A lone tryptophan, on a helix beside a hydrophobic β-strand, was the most distinctive residue of this site. The target was a glycosyltransferase 2-like domain-containing protein from unclassified Gemmatimonadota, paired with a 63-residue minibinder. All structures and effects on binding were computed, so they are plausible guesses and not measurements.

Target sequence: MTPVRPALLPPGARGPRLGEAPTISVVVASYRDRHSLDACLDALIPQCRLGEAEVVVARAAAPGQLQELTRAYPTVRFVAAPCDATIPELRAAGMAEAEGDIVVLVEDHRIVPPGWLTVLAHASARAPR

Starting binder: MSRRRREVILTGDKDTSKEELIEEFRELIKHIKPEDLDNIIFRAMIGGPNYPPYFIDTEEILQ

A model of the two together, with the target as the first chain:
């Protein structure tokens, strides 16, 4: 059972609306050991919780190997990919599951500094399209 | 058909070059349906906390 109620995203709410900030998904391409992923998520999850950003992890793993991760990180969406998935394949798999207007791509060895998501969101909002 | 517009940001650290990020985008787009590409703005964010990030336009990726 998911920890999130069925109304976590309203139906028909797609893309940014006039005057609203776009939503953000952080997609982690995960192909390294568990320790690397744990360190990456420890840096990301508090910032994403505060910034209301979705975290999606696309991980190269055998079927069924994501159950323990899902229990350890109940707010993270895990997507299994073949054990031999390349980094571009992991990114594409995570992007396909992400629901944000902005998708931010990170590899699972990154330890993002405090305030990273805020800087990124602010810079993205100012950049011309 | 109504296609969702989306922004995709590839993040580098202080040691990641612009050329490396462009190559990473080129590899990524091989796995995206051509019809979806028309609705995606690709950007790269380079820089540490002491520098403002900058962005690479889609046209630079496709050159």
């Amino acid at each position: 059972m998911t920890p999130v109620r069925p109304a976590l995203l309203p139906p028909g709410a797609r893309g940014p609306r006039l005057g609203e900030a776009p939503t953000i998904s952080v997609v982690v391409a995960s192909y390294r050991d568990r320790h690397s992923l744990d360190a990456c998520l420890d840096a990301l999850i508090p910032q994403c919780r505060l910034g209301e950003a979705e975290v999606v992890v696309a991980r190269a793993a055998a079927p069924g190997q994501l159950q323990e991760l899902t229990r350890a990180y109940p707010t993270v969406r895990f997507v299994a990919a073949p054990c031999d998935a390349t980094i571009p394949e992991l990114r594409a798999a995570g992007m396909a599951e992400a629901e944000g207007d902005i998708v931010v791509l990170v590899e699972d060895h990154r330890i993002v500094p405090p305030g990273w998501l805020t800087v990124l969101a602010h810079a993205s909002a100012r950049a011309p399209r | 058909m109504s296609r969702r517009r989306r922004e995709v940001i590839l993040t580098g650290d202080k040691d990641t070059s612009k050329e490396e990020l462009i190559e990473e985008f080129r590899e990524l787009i091989k796995h995206i349906k051509p019809e979806d590409l028309d609705n995606i703005i690709f950007r790269a964010m380079i820089g540490g906390p002491n520098y403002p990030p900058y962005f690479i336009d889609t046209e630079e990726i496709l050159q």

The binder's first strand paired with the target's backbone at Asp101, Val103 and Leu105. Its helix lay against target Pro88, Arg91 and Met95, and its second strand reached that tryptophan, Trp116. Each mutant was made from the best design so far, the reference, and compared with it. Mutations always refer to the binder.

Arg3Gly was predicted to be harmless. Neither residue made steady contact with the target from this N-terminal loop, and the starting design remained the reference.

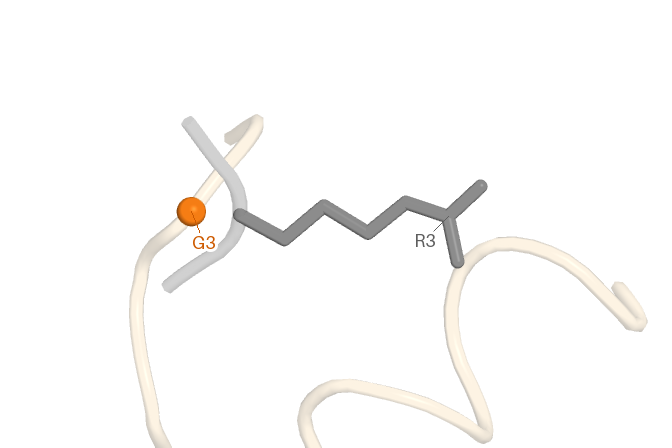
Arg3Gly, with no target residue near enough to draw; close-ups show the old side chain in gray, the new in orange and target residues in blue. In every panel, a dashed line is a polar contact in that particular model; only those that persist from model to model count as bonds in the text.

Arg5Lys with Leu28Phe was predicted to leave binding about the same and was not kept. Binder Leu28 rested on target Arg91, Ala92 and Met95, and phenylalanine held those contacts while reaching Leu105, so the patch apparently had room for a larger hydrophobic group. However, binder Arg6 lost its hydrogen bond to Met95, and binder Glu27 left Pro88. Loop position 5 gave up only a glancing contact.

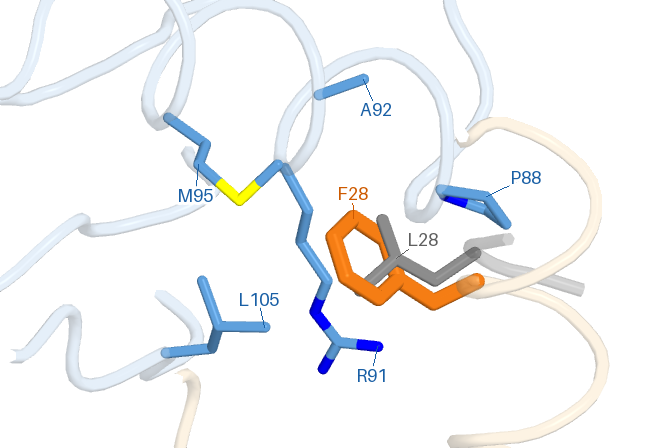
Leu28Phe among target Pro88, Arg91, Ala92, Met95 and Leu105.

Met45Ile, in the second strand, was expected to bind about as well as the reference, which stayed. Methionine touched target Trp116 and Leu120, whereas isoleucine reached only Leu120, suggesting that this position's contact with the tryptophan was dispensable.

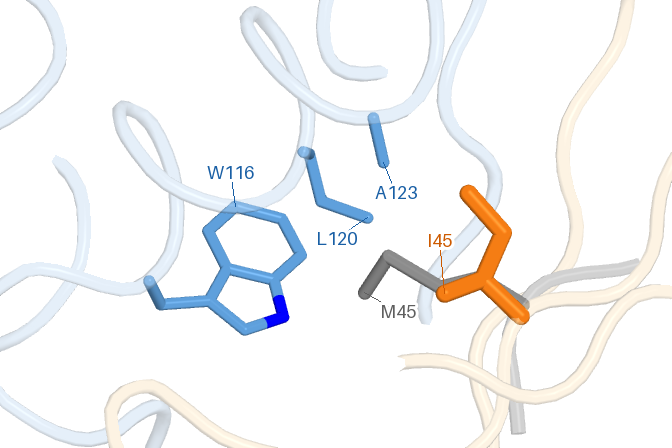
Met45Ile beside target Trp116, Leu120 and Ala123.

Arg6Ile with His31Arg was predicted to impair binding and was dropped. From the first strand, binder Arg6 had hydrogen-bonded to the backbone of target Met95, Ala98 and Gly100, which an isoleucine side chain cannot do. Helix position 31 kept target Pro88 and traded Glu89 for Ala92. The lost hydrogen bonds seemed the likelier cause, though neither mutation was tested alone.

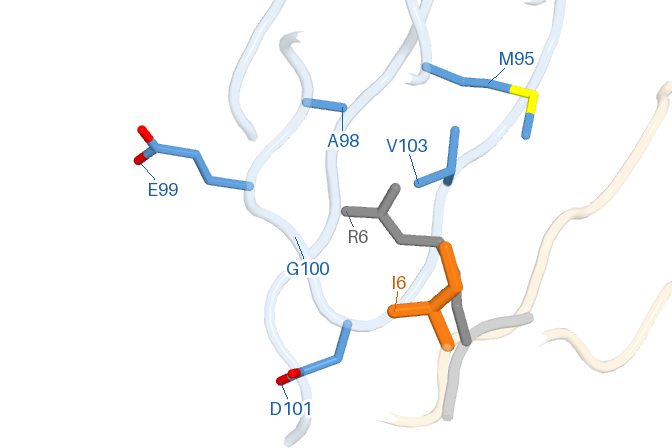
Arg6Ile near target Met95, Ala98, Gly100, Asp101 and Val103.

Gly12Ala with Phe55Tyr was predicted to improve binding and became the reference. Position 12, ending the first strand, only grazed target Arg110 before and after, while loop position 55 left Ala123 and brushed Pro128. Those contacts did not explain the gain. Elsewhere, binder Asp13 formed a salt bridge with target Arg110 and binder Ile9 reached Leu120, although binder Thr11 lost Arg110 and Trp116. A small resettling of the interface may have been responsible.

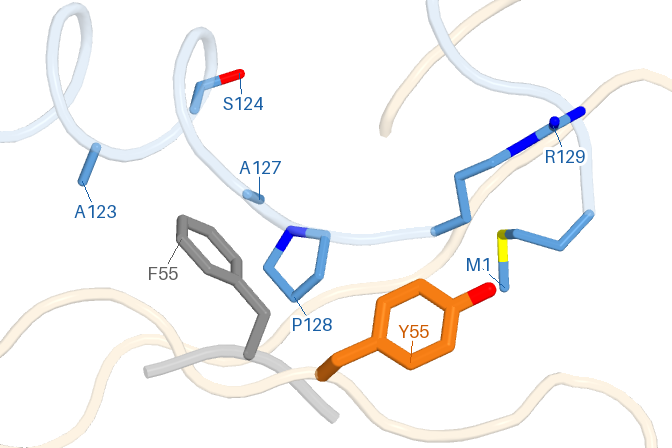
Phe55Tyr near target Ala123, Ala127, Pro128 and Arg129.

Gly47Leu was predicted to be helpful and was carried forward. The loop glycine had made no lasting contact, but leucine settled against target Arg110, Val112, Pro113 and Trp116. As the only mutation, it earned the credit, probably by covering a largely nonpolar surface that glycine had no side chain to reach.

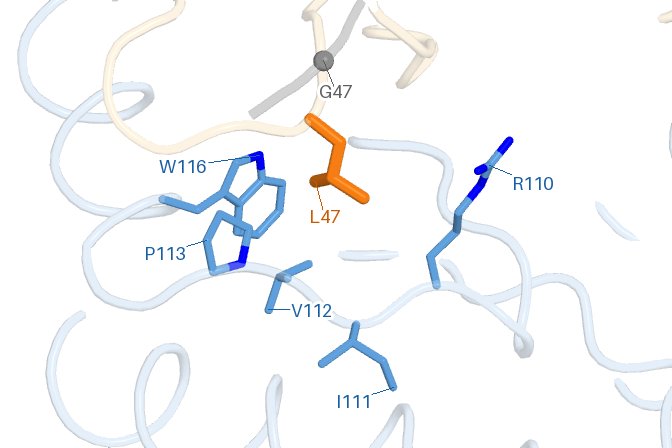
Gly47Leu with target Arg110, Val112, Pro113 and Trp116.

Thr11Val with Glu24Gln made no clear difference to predicted binding and was not kept. Valine preserved the backbone pairing with target Leu105 and exchanged threonine's side-chain hydrogen bond for contact with Val106. On the helix, glutamine replaced a salt bridge to target Arg91 with a hydrogen bond, but also removed a negative charge near Glu107. These trades may have cancelled out.

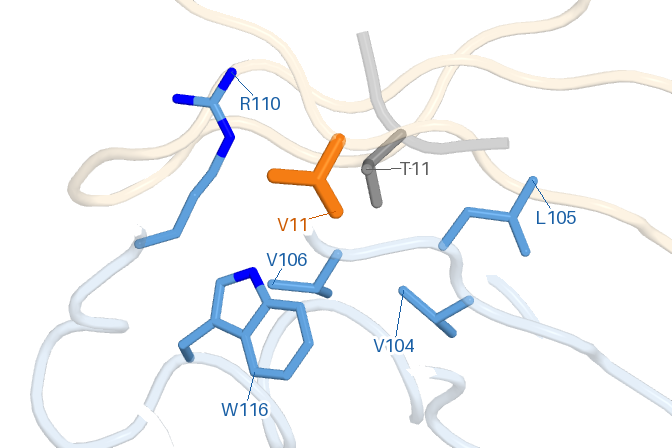
Thr11Val beside target Leu105, Val106, Arg110 and Trp116.

Thr11Val alone was also predicted to be neutral, leaving the reference unchanged. The same exchange of contacts occurred, and since valine and threonine are similarly sized and both β-branched, the strand probably accepted either.

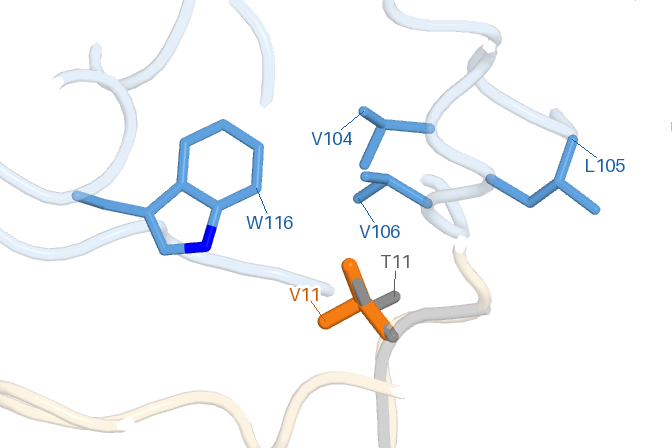
Thr11Val with target Val104, Leu105, Val106 and Trp116.

The mutant carrying Met45Trp and Pro52Glu was expected to be a weaker binder and was set aside. Position 45 kept target Val119 and Leu120 but swapped Trp116 for Ala123, and the loop glutamate lost proline's light touch on Val119 and Ala123. The indole may have been too bulky, or the loop may have needed proline's stiffness.

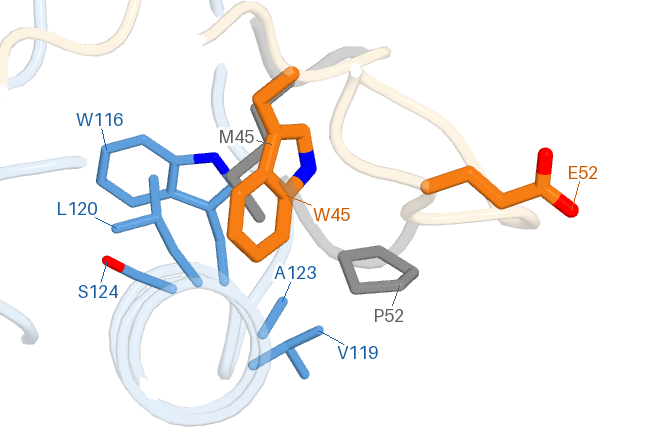
Met45Trp and Pro52Glu near target Trp116, Val119, Leu120 and Ala123.

With Glu7Trp, Val8Ile, Glu27Ile and Ile41Phe, the design was predicted to bind far worse, so the reference stood. The contacts offered little explanation. Strand pairing survived, binder Trp7 added target Arg129, and binder Ile8 added Met95 and Val103. Position 27 still met target Pro88, and position 41 only skimmed Arg129. More hydrophobic contact evidently did not guarantee a better prediction.

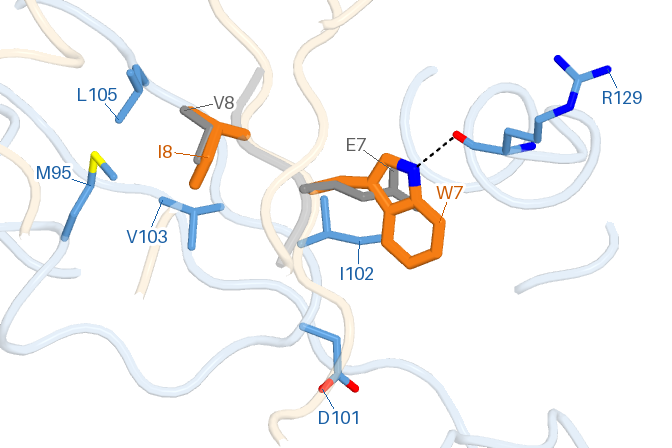
Glu7Trp and Val8Ile with target Met95, Ile102, Val103, Leu105 and Arg129.

Asp13His, Leu28Gly, Ile32Leu and Tyr54Met together were predicted to impair binding severely and were discarded. The binder could no longer be placed reliably, so its new contacts were unknown. Previously, binder Asp13 had paired with target Arg110 and binder Leu28 had covered Arg91 and Met95, while positions 32 and 54 touched little or nothing. Either loss could have mattered, and glycine may also have destabilized the helix.

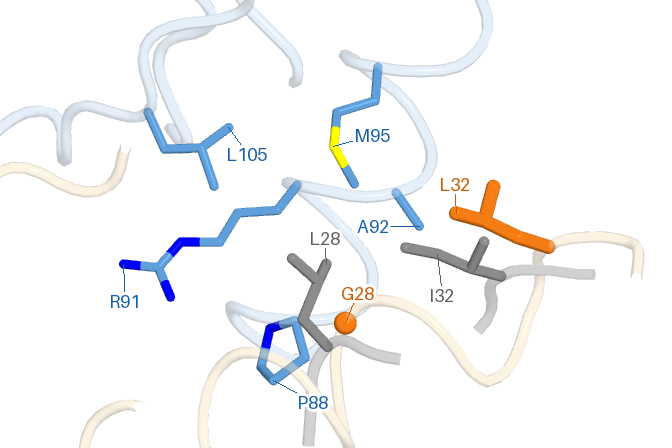
Leu28Gly and Ile32Leu near target Arg91, Ala92, Met95 and Leu105.

Leu28Gln with Tyr54Phe was predicted to be very harmful and was not kept. Again, no trustworthy arrangement emerged. The conservative change at loop position 54 lay outside the interface, so suspicion fell on placing a polar amide against target Met95 and the aliphatic stem of Arg91. That inference also fitted the earlier phenylalanine and glycine mutants at position 28.

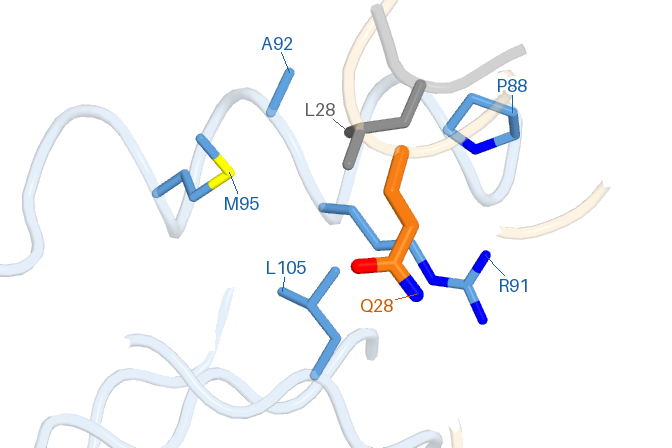
Leu28Gln, laid onto the earlier design's pose, near target Arg91, Ala92 and Met95.

Combining Arg5Glu, Glu23Arg, Gly48Ile and Tyr54Lys gave a mutant predicted to bind worse, and it was dropped. Binder Glu5 gained a salt bridge to target Arg129, position 48 lost a faint contact with Pro113, and positions 23 and 54 stayed off the interface. Binder Met45 also slipped away from target Trp116 and Val119. Replacing the glycine might have strained its loop, but no cause was isolated.

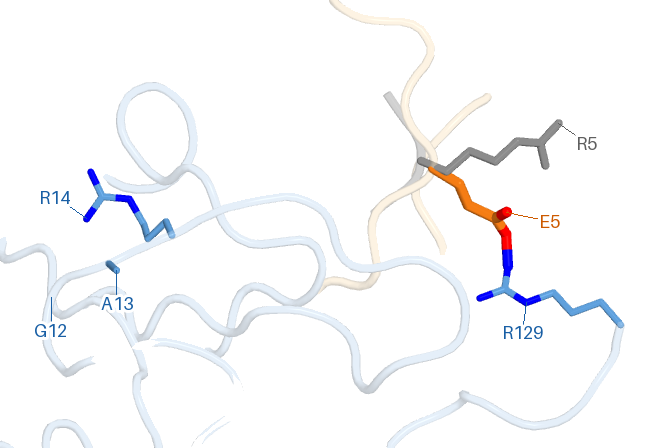
Arg5Glu near target Gly12, Ala13, Arg14 and Arg129.

Thr11Val, Glu24Gln, Lys33His and Met45Gln yielded what was expected to be a stronger binder, and it became the reference. Binder Val11 now lay against target Arg110 and Trp116 as well as Val106, and binder Gln24 again hydrogen-bonded to Arg91. Position 45 withdrew from the target helix except for a trace of contact with Leu120, whose backbone accepted a hydrogen bond from binder Arg43. Position 33 stayed clear of the target. Because the first two mutations had been neutral together, replacing methionine may have let valine approach Trp116, but only the full set could be credited.

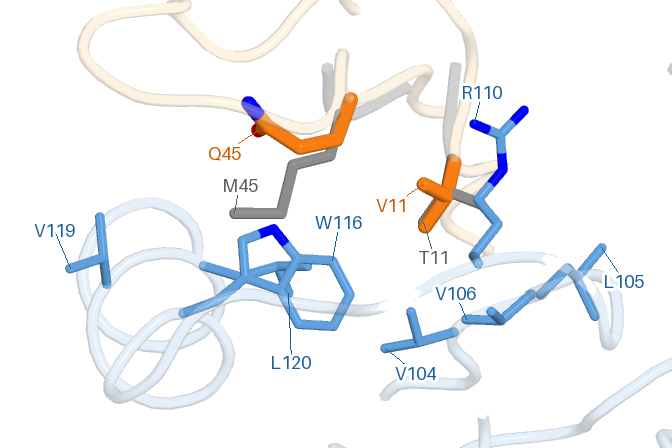
Thr11Val and Met45Gln with target Val106, Arg110, Trp116 and Leu120.

Val11Phe with Leu47Ile was predicted to impair binding greatly and was rejected. Phenylalanine contacted target Val104, Trp116 and Leu120, but its backbone bond to Leu105 was gone and the binder shifted. Isoleucine met only target Arg110, where leucine had covered Val112, Pro113 and Trp116. An oversized ring may have pried the strand away, and β-branching may have suited the loop poorly.

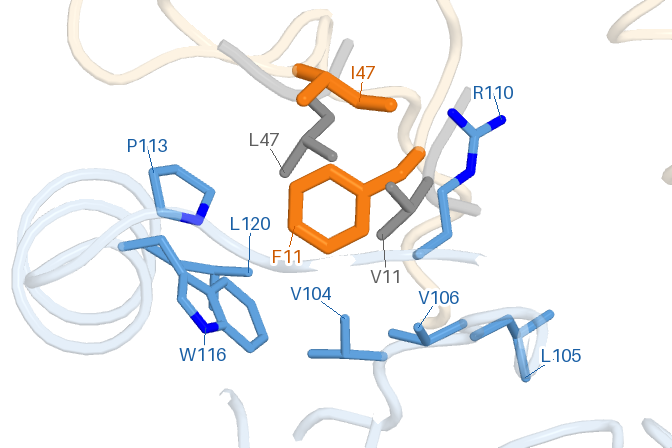
Val11Phe and Leu47Ile among target Val104, Leu105, Arg110, Trp116 and Leu120.

His33Ser was predicted to be harmless but was not adopted. Neither loop residue engaged the target steadily, suggesting that this side chain mattered little.

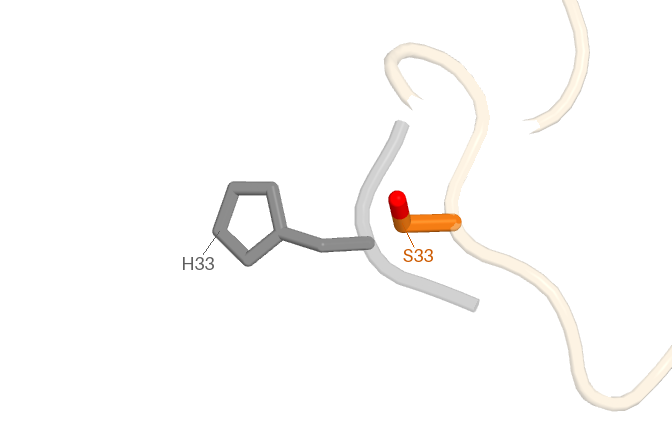
His33Ser, with no target residue close enough to show.

The best design overall carried Thr11Val, Gly12Ala, Glu24Gln, Lys33His, Met45Gln, Gly47Leu and Phe55Tyr. It was predicted to bind far better than the start, with a confidently modelled interface.

Final binder: MSRRRREVILVADKDTSKEELIEQFRELIKHIHPEDLDNIIFRAQILGPNYPPYYIDTEEILQ

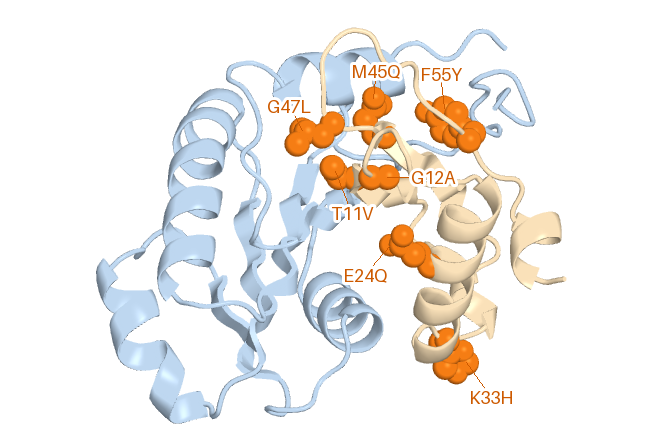
The whole final complex, with the target in pale blue, the binder in pale orange and side chains that differ from the start as orange spheres.

Overall, the predictions favored a binder strand paired with target Asp101, Val103 and Leu105 through positions 7, 9 and 11, with isoleucine at 9 and a compact β-branched residue at 11. On either side they favored a hydrophobic anchor: leucine or phenylalanine at binder position 28 against target Arg91 and Met95, and leucine at 47 against Val112, Pro113 and Trp116, the only gain traced to a single mutation. Polar support came from binder Arg6 bonding to the target backbone, binder Asp13 facing target Arg110, and glutamate or glutamine at 24 facing Arg91. Position 45 did not need to be hydrophobic.

The things to avoid were inferred from combined mutations and so were less certain. The predictions went against designs with glycine or glutamine at binder position 28, isoleucine at 6 or 47, a large aromatic ring at 11 or 45, or hydrophobic replacements made together at 7, 8, 27 and 41.